Side-chain changes in an antibody Fv against a C2H2-type domain-containing protein

The target was a C2H2-type domain-containing protein, possibly just one domain of it, with this sequence: MQIHPYWGNVGQDWAGFSSDITFNHSFFQGSDIEIFLGEEFDEDGDEIEEAPTSAQLDGFAATYQHFMNNMESCLDELCQKAFERYQRLYAHYYEHTEESGEPPLNVDTIDKHDPYIKELMYLRVLEGHTVKLTIRYELDTEHGMEFRFENGLIAAVGGIATT

The site combined a helical patch rich in tyrosine, several acidic loops and a short stretch of strand. The binder was an antibody Fv, which started as: VH: QVQLVQSGAEVKKPGASVKVSCKASGYDFTIGSINWVRQAPGQGLEWMGDINLIDGITQYDKKFQGRVTMTRDTSISTAYMELSRLRSDDTAVYYCARLIQNVQLGTTYYVWGQGTTVTVSS VL: DIQMTQSPSFLSASVGDRVTITCRASQGIRNYLAWYQQKPEKAPKRLIYAVSNLDSGVPSRFSGSGSGTEFTLTISSLQPEDFATYYCQQYYPPRGTFGQGTKLEIK

All structures and effects on binding described here were computed, and none was measured. Numbering runs sequentially along each chain and follows no antibody scheme.

In the starting model, heavy Ile31 and Ile54 covered the target's helical patch around Leu89, Tyr90, Tyr93 and Tyr94. Heavy Asn35, Leu99 and Tyr110 surrounded target Glu142, while the light chain lay across target Trp14, Met121 and Ile160. Each design was made from the best one so far, the parent.

The first design, light Y91D, gave a predicted gain and became the parent. Neither tyrosine nor aspartate at this CDR-L3 position held a steady contact with the target, so the contacts did not explain the result.

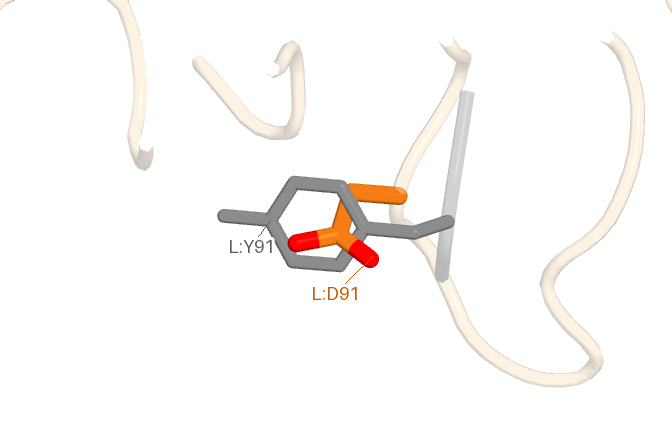
Light Y91D, with the old side chain gray and the new one orange; target residues, blue in the close-ups, are here too distant to be drawn. Throughout, dashed lines are the polar contacts of just the one model drawn; some don't hold up in repeat predictions, and the text doesn't count them.

Heavy I54W with light Y92L/P93L/R95K ranked far lower. In the parent, heavy Ile54 in CDR-H2 rested against target Leu89 and Tyr90. In CDR-L3, Tyr92 met target Met121, Pro93 met Ile160 and Arg95 grazed Glu142. The variant could not be placed reliably on the target. Tryptophan may have crowded the helix, or losing proline may have loosened the light loop, but the changes could not be separated.

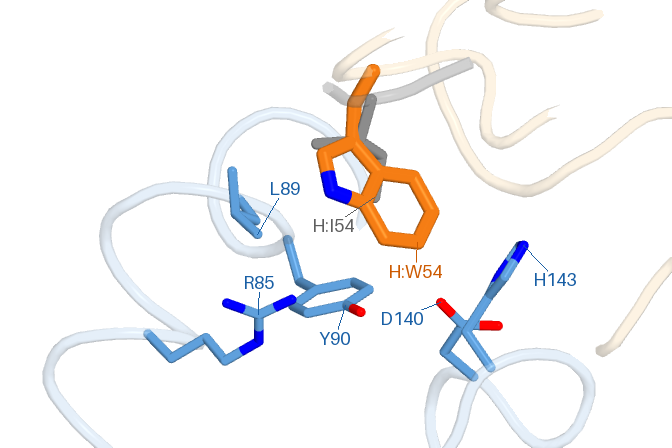
Heavy I54W with target Arg85, Leu89, Tyr90, Asp140 and His143.

Heavy T30F/V103A with light Y32L/Y92N brought a large predicted loss. Heavy Val103 in CDR-H3 had sat against target Tyr94 and Leu139, and light Tyr92 against Met121. Heavy Thr30 had only brushed target His92, and light Tyr32 had no stable partner. No trustworthy pose emerged, though alanine and asparagine plausibly offered too little nonpolar surface to those hydrophobic patches.

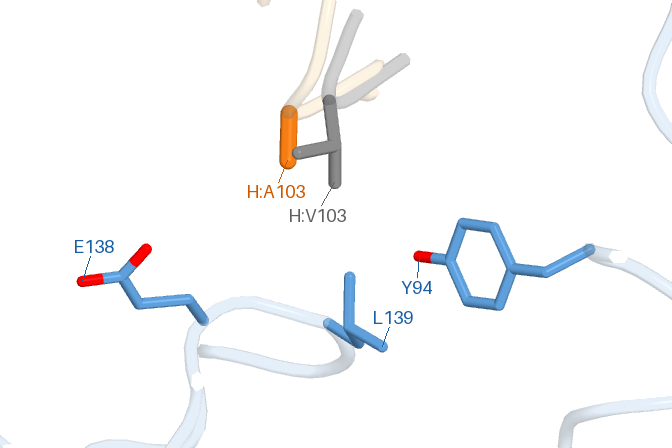
Heavy V103A with target Tyr94, Glu138 and Leu139.

With heavy L99V/Y110G, both in CDR-H3, the modelled interface deteriorated sharply. Leu99 had lain against target Glu142, which the shorter valine scarcely reached. Heavy position 110 had no steady contact in either this design or its parent, but replacing a ring with glycine may have removed support from the loop. New contacts elsewhere, including a salt bridge from heavy Asp55 to target Arg85, did not compensate.

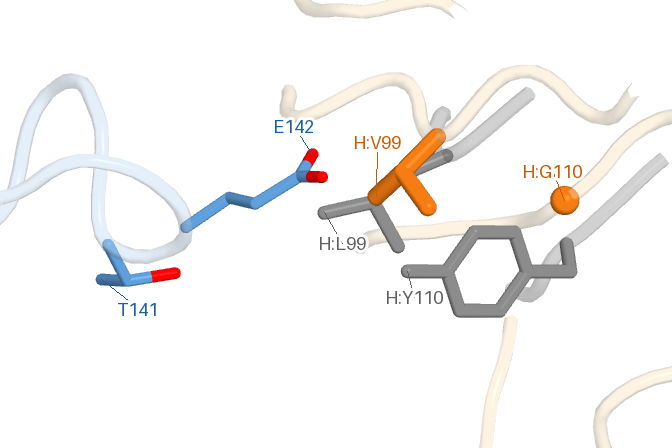
Heavy L99V/Y110G with target Thr141 and Glu142.

The design carrying heavy L99E and light I29T was expected to be a much weaker binder. The new glutamate hydrogen-bonded to target Thr141 but put its negative charge beside Glu142, which lost its hydrogen bond from heavy Asn35. Repulsion between the carboxylates seemed a likely cost. Light position 29 in CDR-L1 had no lasting target contact before or after.

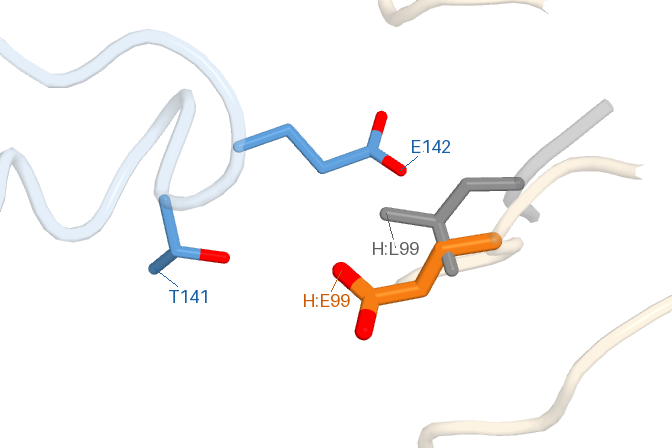
Heavy L99E with target Thr141 and Glu142.

Heavy I57T/L99A ranked far below the parent. Ile57 in CDR-H2 had made no steady contact, whereas Leu99 had flanked target Glu142. Alanine might have left a gap there, but the pose was too uncertain to show it.

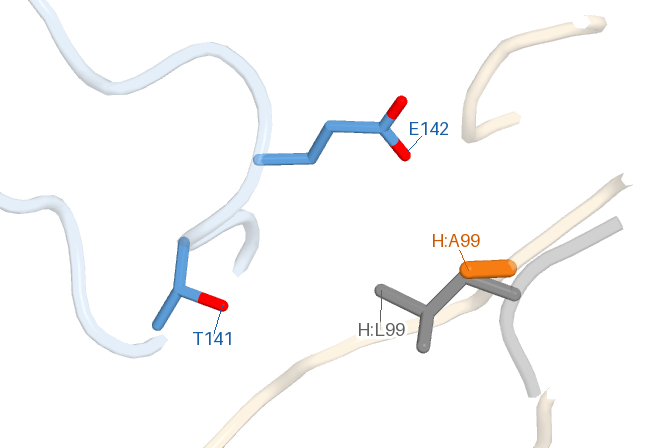
Heavy L99A with target Thr141 and Glu142.

Pairing heavy N52D with light R30K was expected to hurt badly. Heavy Asn52 in CDR-H2 had leaned on target His143, and light Arg30 in CDR-L1 had just reached Met121. The variant had no dependable placement. One possibility was that aspartate added an unwelcome charge near the target's Asp140 and Glu142.

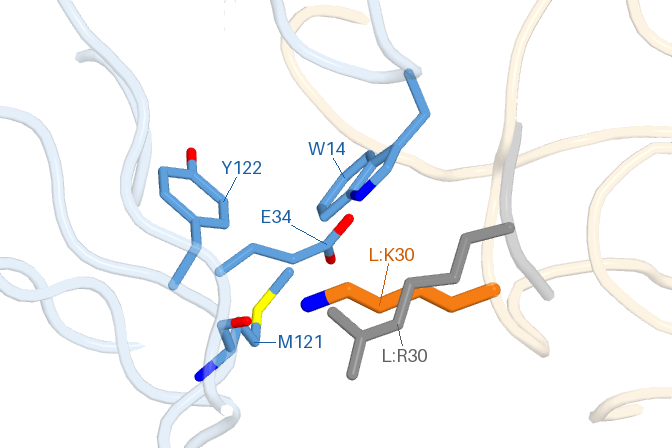
Light R30K, laid onto the parent's pose, with target Trp14, Glu34, Met121 and Tyr122.

Heavy N52D with light I29V/R30Y/Y92R produced a large predicted loss. Light Tyr30 now covered target Trp14 and Met121, while light Val29 made no steady contact. Light Arg92 exchanged the tyrosine's contact with target Met121 for a salt bridge to Glu40 and a hydrogen bond to the Trp14 backbone. Heavy Asp52 stayed against target His143. These reasonable-looking contacts did not account for the loss, although N52D, shared with the previous design, remained a suspect.

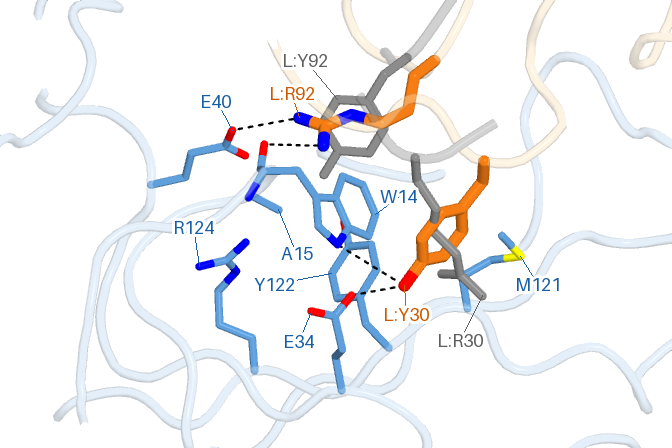
Light R30Y/Y92R with target Trp14, Ala15, Glu34, Glu40, Met121, Tyr122 and Arg124.

Heavy I54P, on its own, ranked lower. Isoleucine had spanned target Leu89 and Tyr90, and proline kept only Leu89. The compact ring probably cost hydrophobic contact with Tyr90, with nothing gained nearby to offset it.

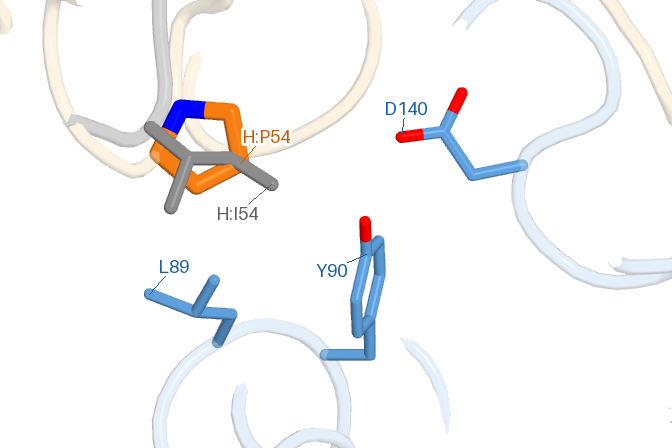
Heavy I54P with target Leu89, Tyr90 and Asp140.

With heavy L99F and light G28P, the modelled interface deteriorated greatly. Phenylalanine lay against target Glu142 as leucine had, and light Pro28 skimmed Trp14, where glycine had made no steady contact. CDR-H3 even gained backbone hydrogen bonds to target Glu102. The contacts left the loss unexplained, though the ring's bulk or the proline's stiffness could have strained a loop.

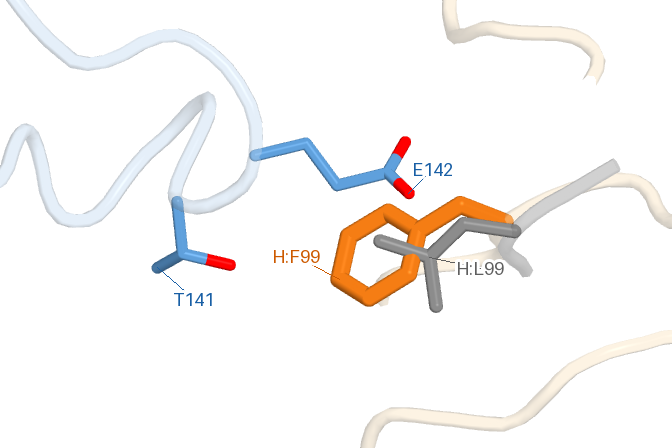
Heavy L99F with target Thr141 and Glu142.

Heavy T30Y/D55I was expected to make a far weaker binder. In CDR-H1, Tyr30 traded threonine's slight contact with target His92 for packing against Tyr93 and Glu99. In CDR-H2, Ile55 reached target Leu89, where the parent's aspartate had no steady partner. The added packing gave no clue to the loss, but isoleucine did remove a charge able to pair with target Arg85.

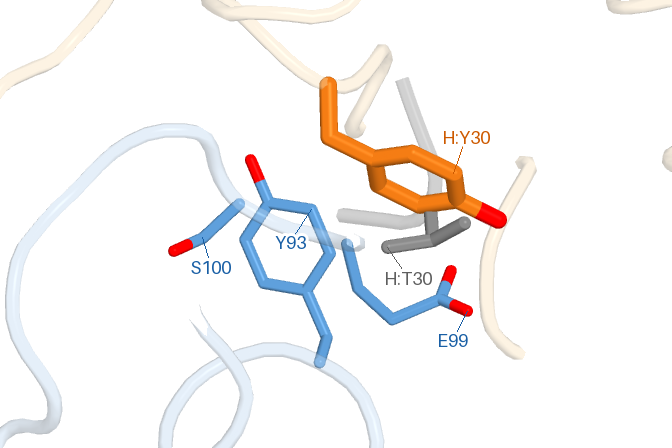
Heavy T30Y, with the parent laid onto the new pose, beside target Tyr93, Glu99 and Ser100.

With heavy N52H/I54V/T58A and light G96W, the modelled interface improved, and this design became the parent. Heavy His52 kept asparagine's packing against target His143 and added a hydrogen bond to it, while Val54 still spanned Leu89 and Tyr90. Heavy position 58 remained without a steady contact, and light Trp96 newly grazed target Glu142. Heavy Asp55 gained a salt bridge to target Arg85 and a hydrogen bond to His143, although heavy Gln101 lost its bond to Thr141. Histidine, which can donate and accept hydrogen bonds without adding negative charge, plausibly suited this acidic loop, but no design isolated its effect.

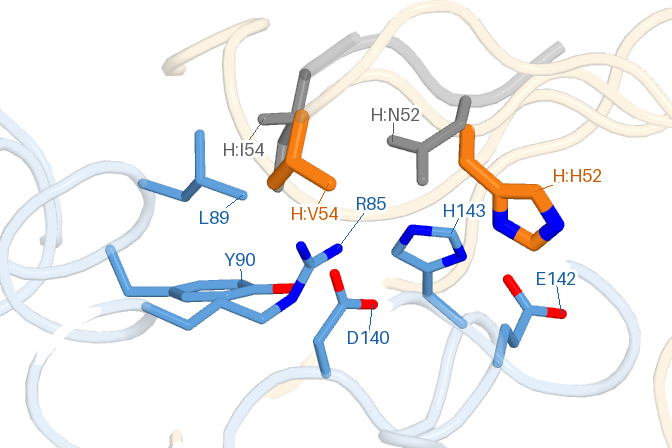
Heavy N52H/I54V with target Arg85, Leu89, Tyr90, Asp140, Glu142 and His143.

Heavy G32I/L99F/Y110F with light P93A ranked lower than the new parent. Heavy Gly32 had only skirted target Asp140, whereas Ile32 reached Tyr90, Tyr93 and Tyr94. The pose shifted, however, and heavy Ile31 lost Tyr90 and Tyr94, suggesting that one isoleucine had displaced the other. Heavy Phe99 stayed against target Glu142, but Phe110, lacking the hydroxyl, lost both the hydrogen bond and the packing there. Light Ala93 gave up proline's contact with target Ile160 and only brushed Met121.

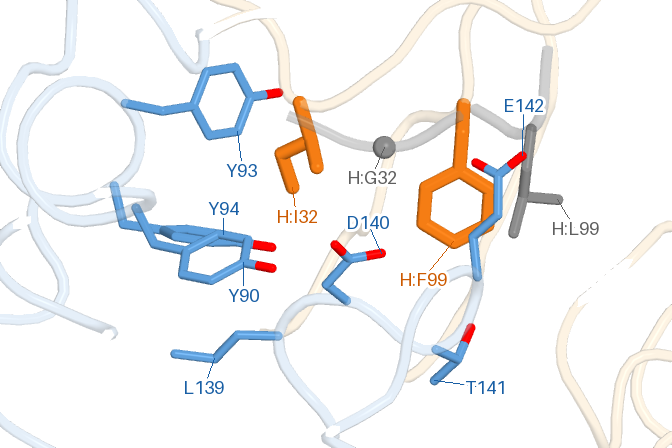
Heavy G32I/L99F with target Tyr90, Tyr93, Tyr94, Leu139, Asp140, Thr141 and Glu142.

Heavy V54P/V103I gave a predicted gain and was kept. Like valine, Ile103 sat against target Tyr94 and Leu139 and hydrogen-bonded through its backbone to Glu102, so its extra carbon may simply have filled the space better. Proline at heavy 54 again lost target Tyr90, but this time heavy His52 gained hydrogen bonds to Tyr90 and Asp140. Heavy Asp55 settled against target Leu89 and released His143. The histidine's new bonds or the larger residue at 103 could have offset a proline that had ranked lower alone.

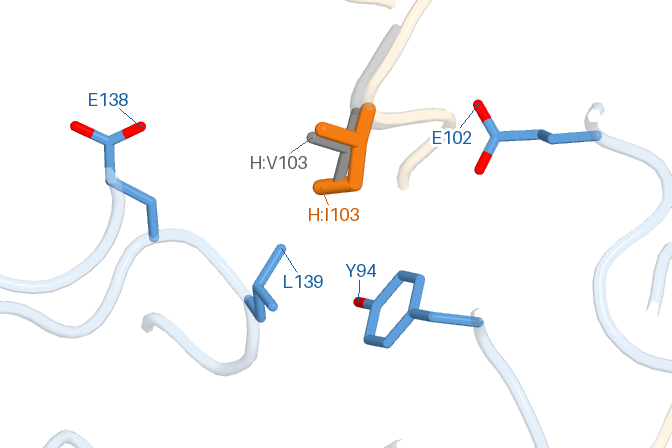
Heavy V103I with target Tyr94, Glu102, Glu138 and Leu139.

That design was the best overall and ranked far higher than the start, with a confidently predicted interface. It carried heavy N52H/I54P/T58A/V103I and light Y91D/G96W: VH: QVQLVQSGAEVKKPGASVKVSCKASGYDFTIGSINWVRQAPGQGLEWMGDIHLPDGIAQYDKKFQGRVTMTRDTSISTAYMELSRLRSDDTAVYYCARLIQNIQLGTTYYVWGQGTTVTVSS VL: DIQMTQSPSFLSASVGDRVTITCRASQGIRNYLAWYQQKPEKAPKRLIYAVSNLDSGVPSRFSGSGSGTEFTLTISSLQPEDFATYYCQQDYPPRWTFGQGTKLEIK

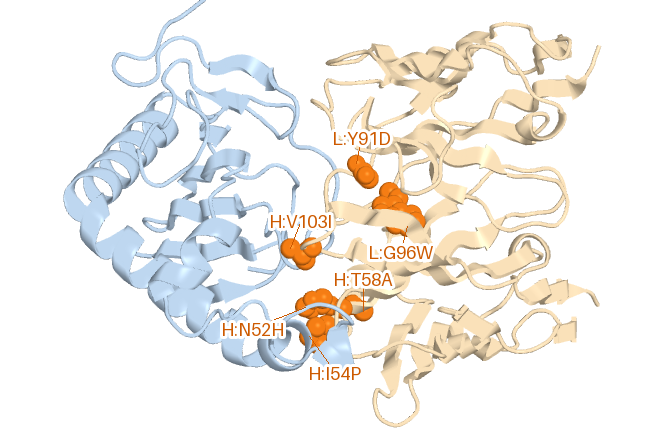
The final complex, with the target pale blue, the binder pale orange and the side chains that differ from the start as orange spheres.

Taken together, the predictions favored medium-sized aliphatic side chains against the target's helical patch: isoleucine at heavy 31 and 103, and a compact nonpolar residue at heavy 54, where proline was accepted only alongside His52 and Ile103. For the target loop from Asp140 to His143, they favored hydrogen-bonding partners without negative charge, namely heavy Asn35, His52, Gln101 and Tyr110, with Leu99 beside them. At the rim, heavy Asp55, heavy Lys62 and light Arg30 paired with target Arg85, Asp46 and Glu34, respectively. Light Tyr32, Tyr92 and Pro93 covered the surface formed by target Trp14, Met121 and Ile160, and aspartate was preferred to tyrosine at light 91 for no visible reason.

The predictions went against every design that replaced heavy Leu99, heavy Thr30 or light Tyr92, put an acid at heavy 52, or shrank heavy 103. Those changes always came with others, so they are best read as risks to avoid whose individual costs remain unknown.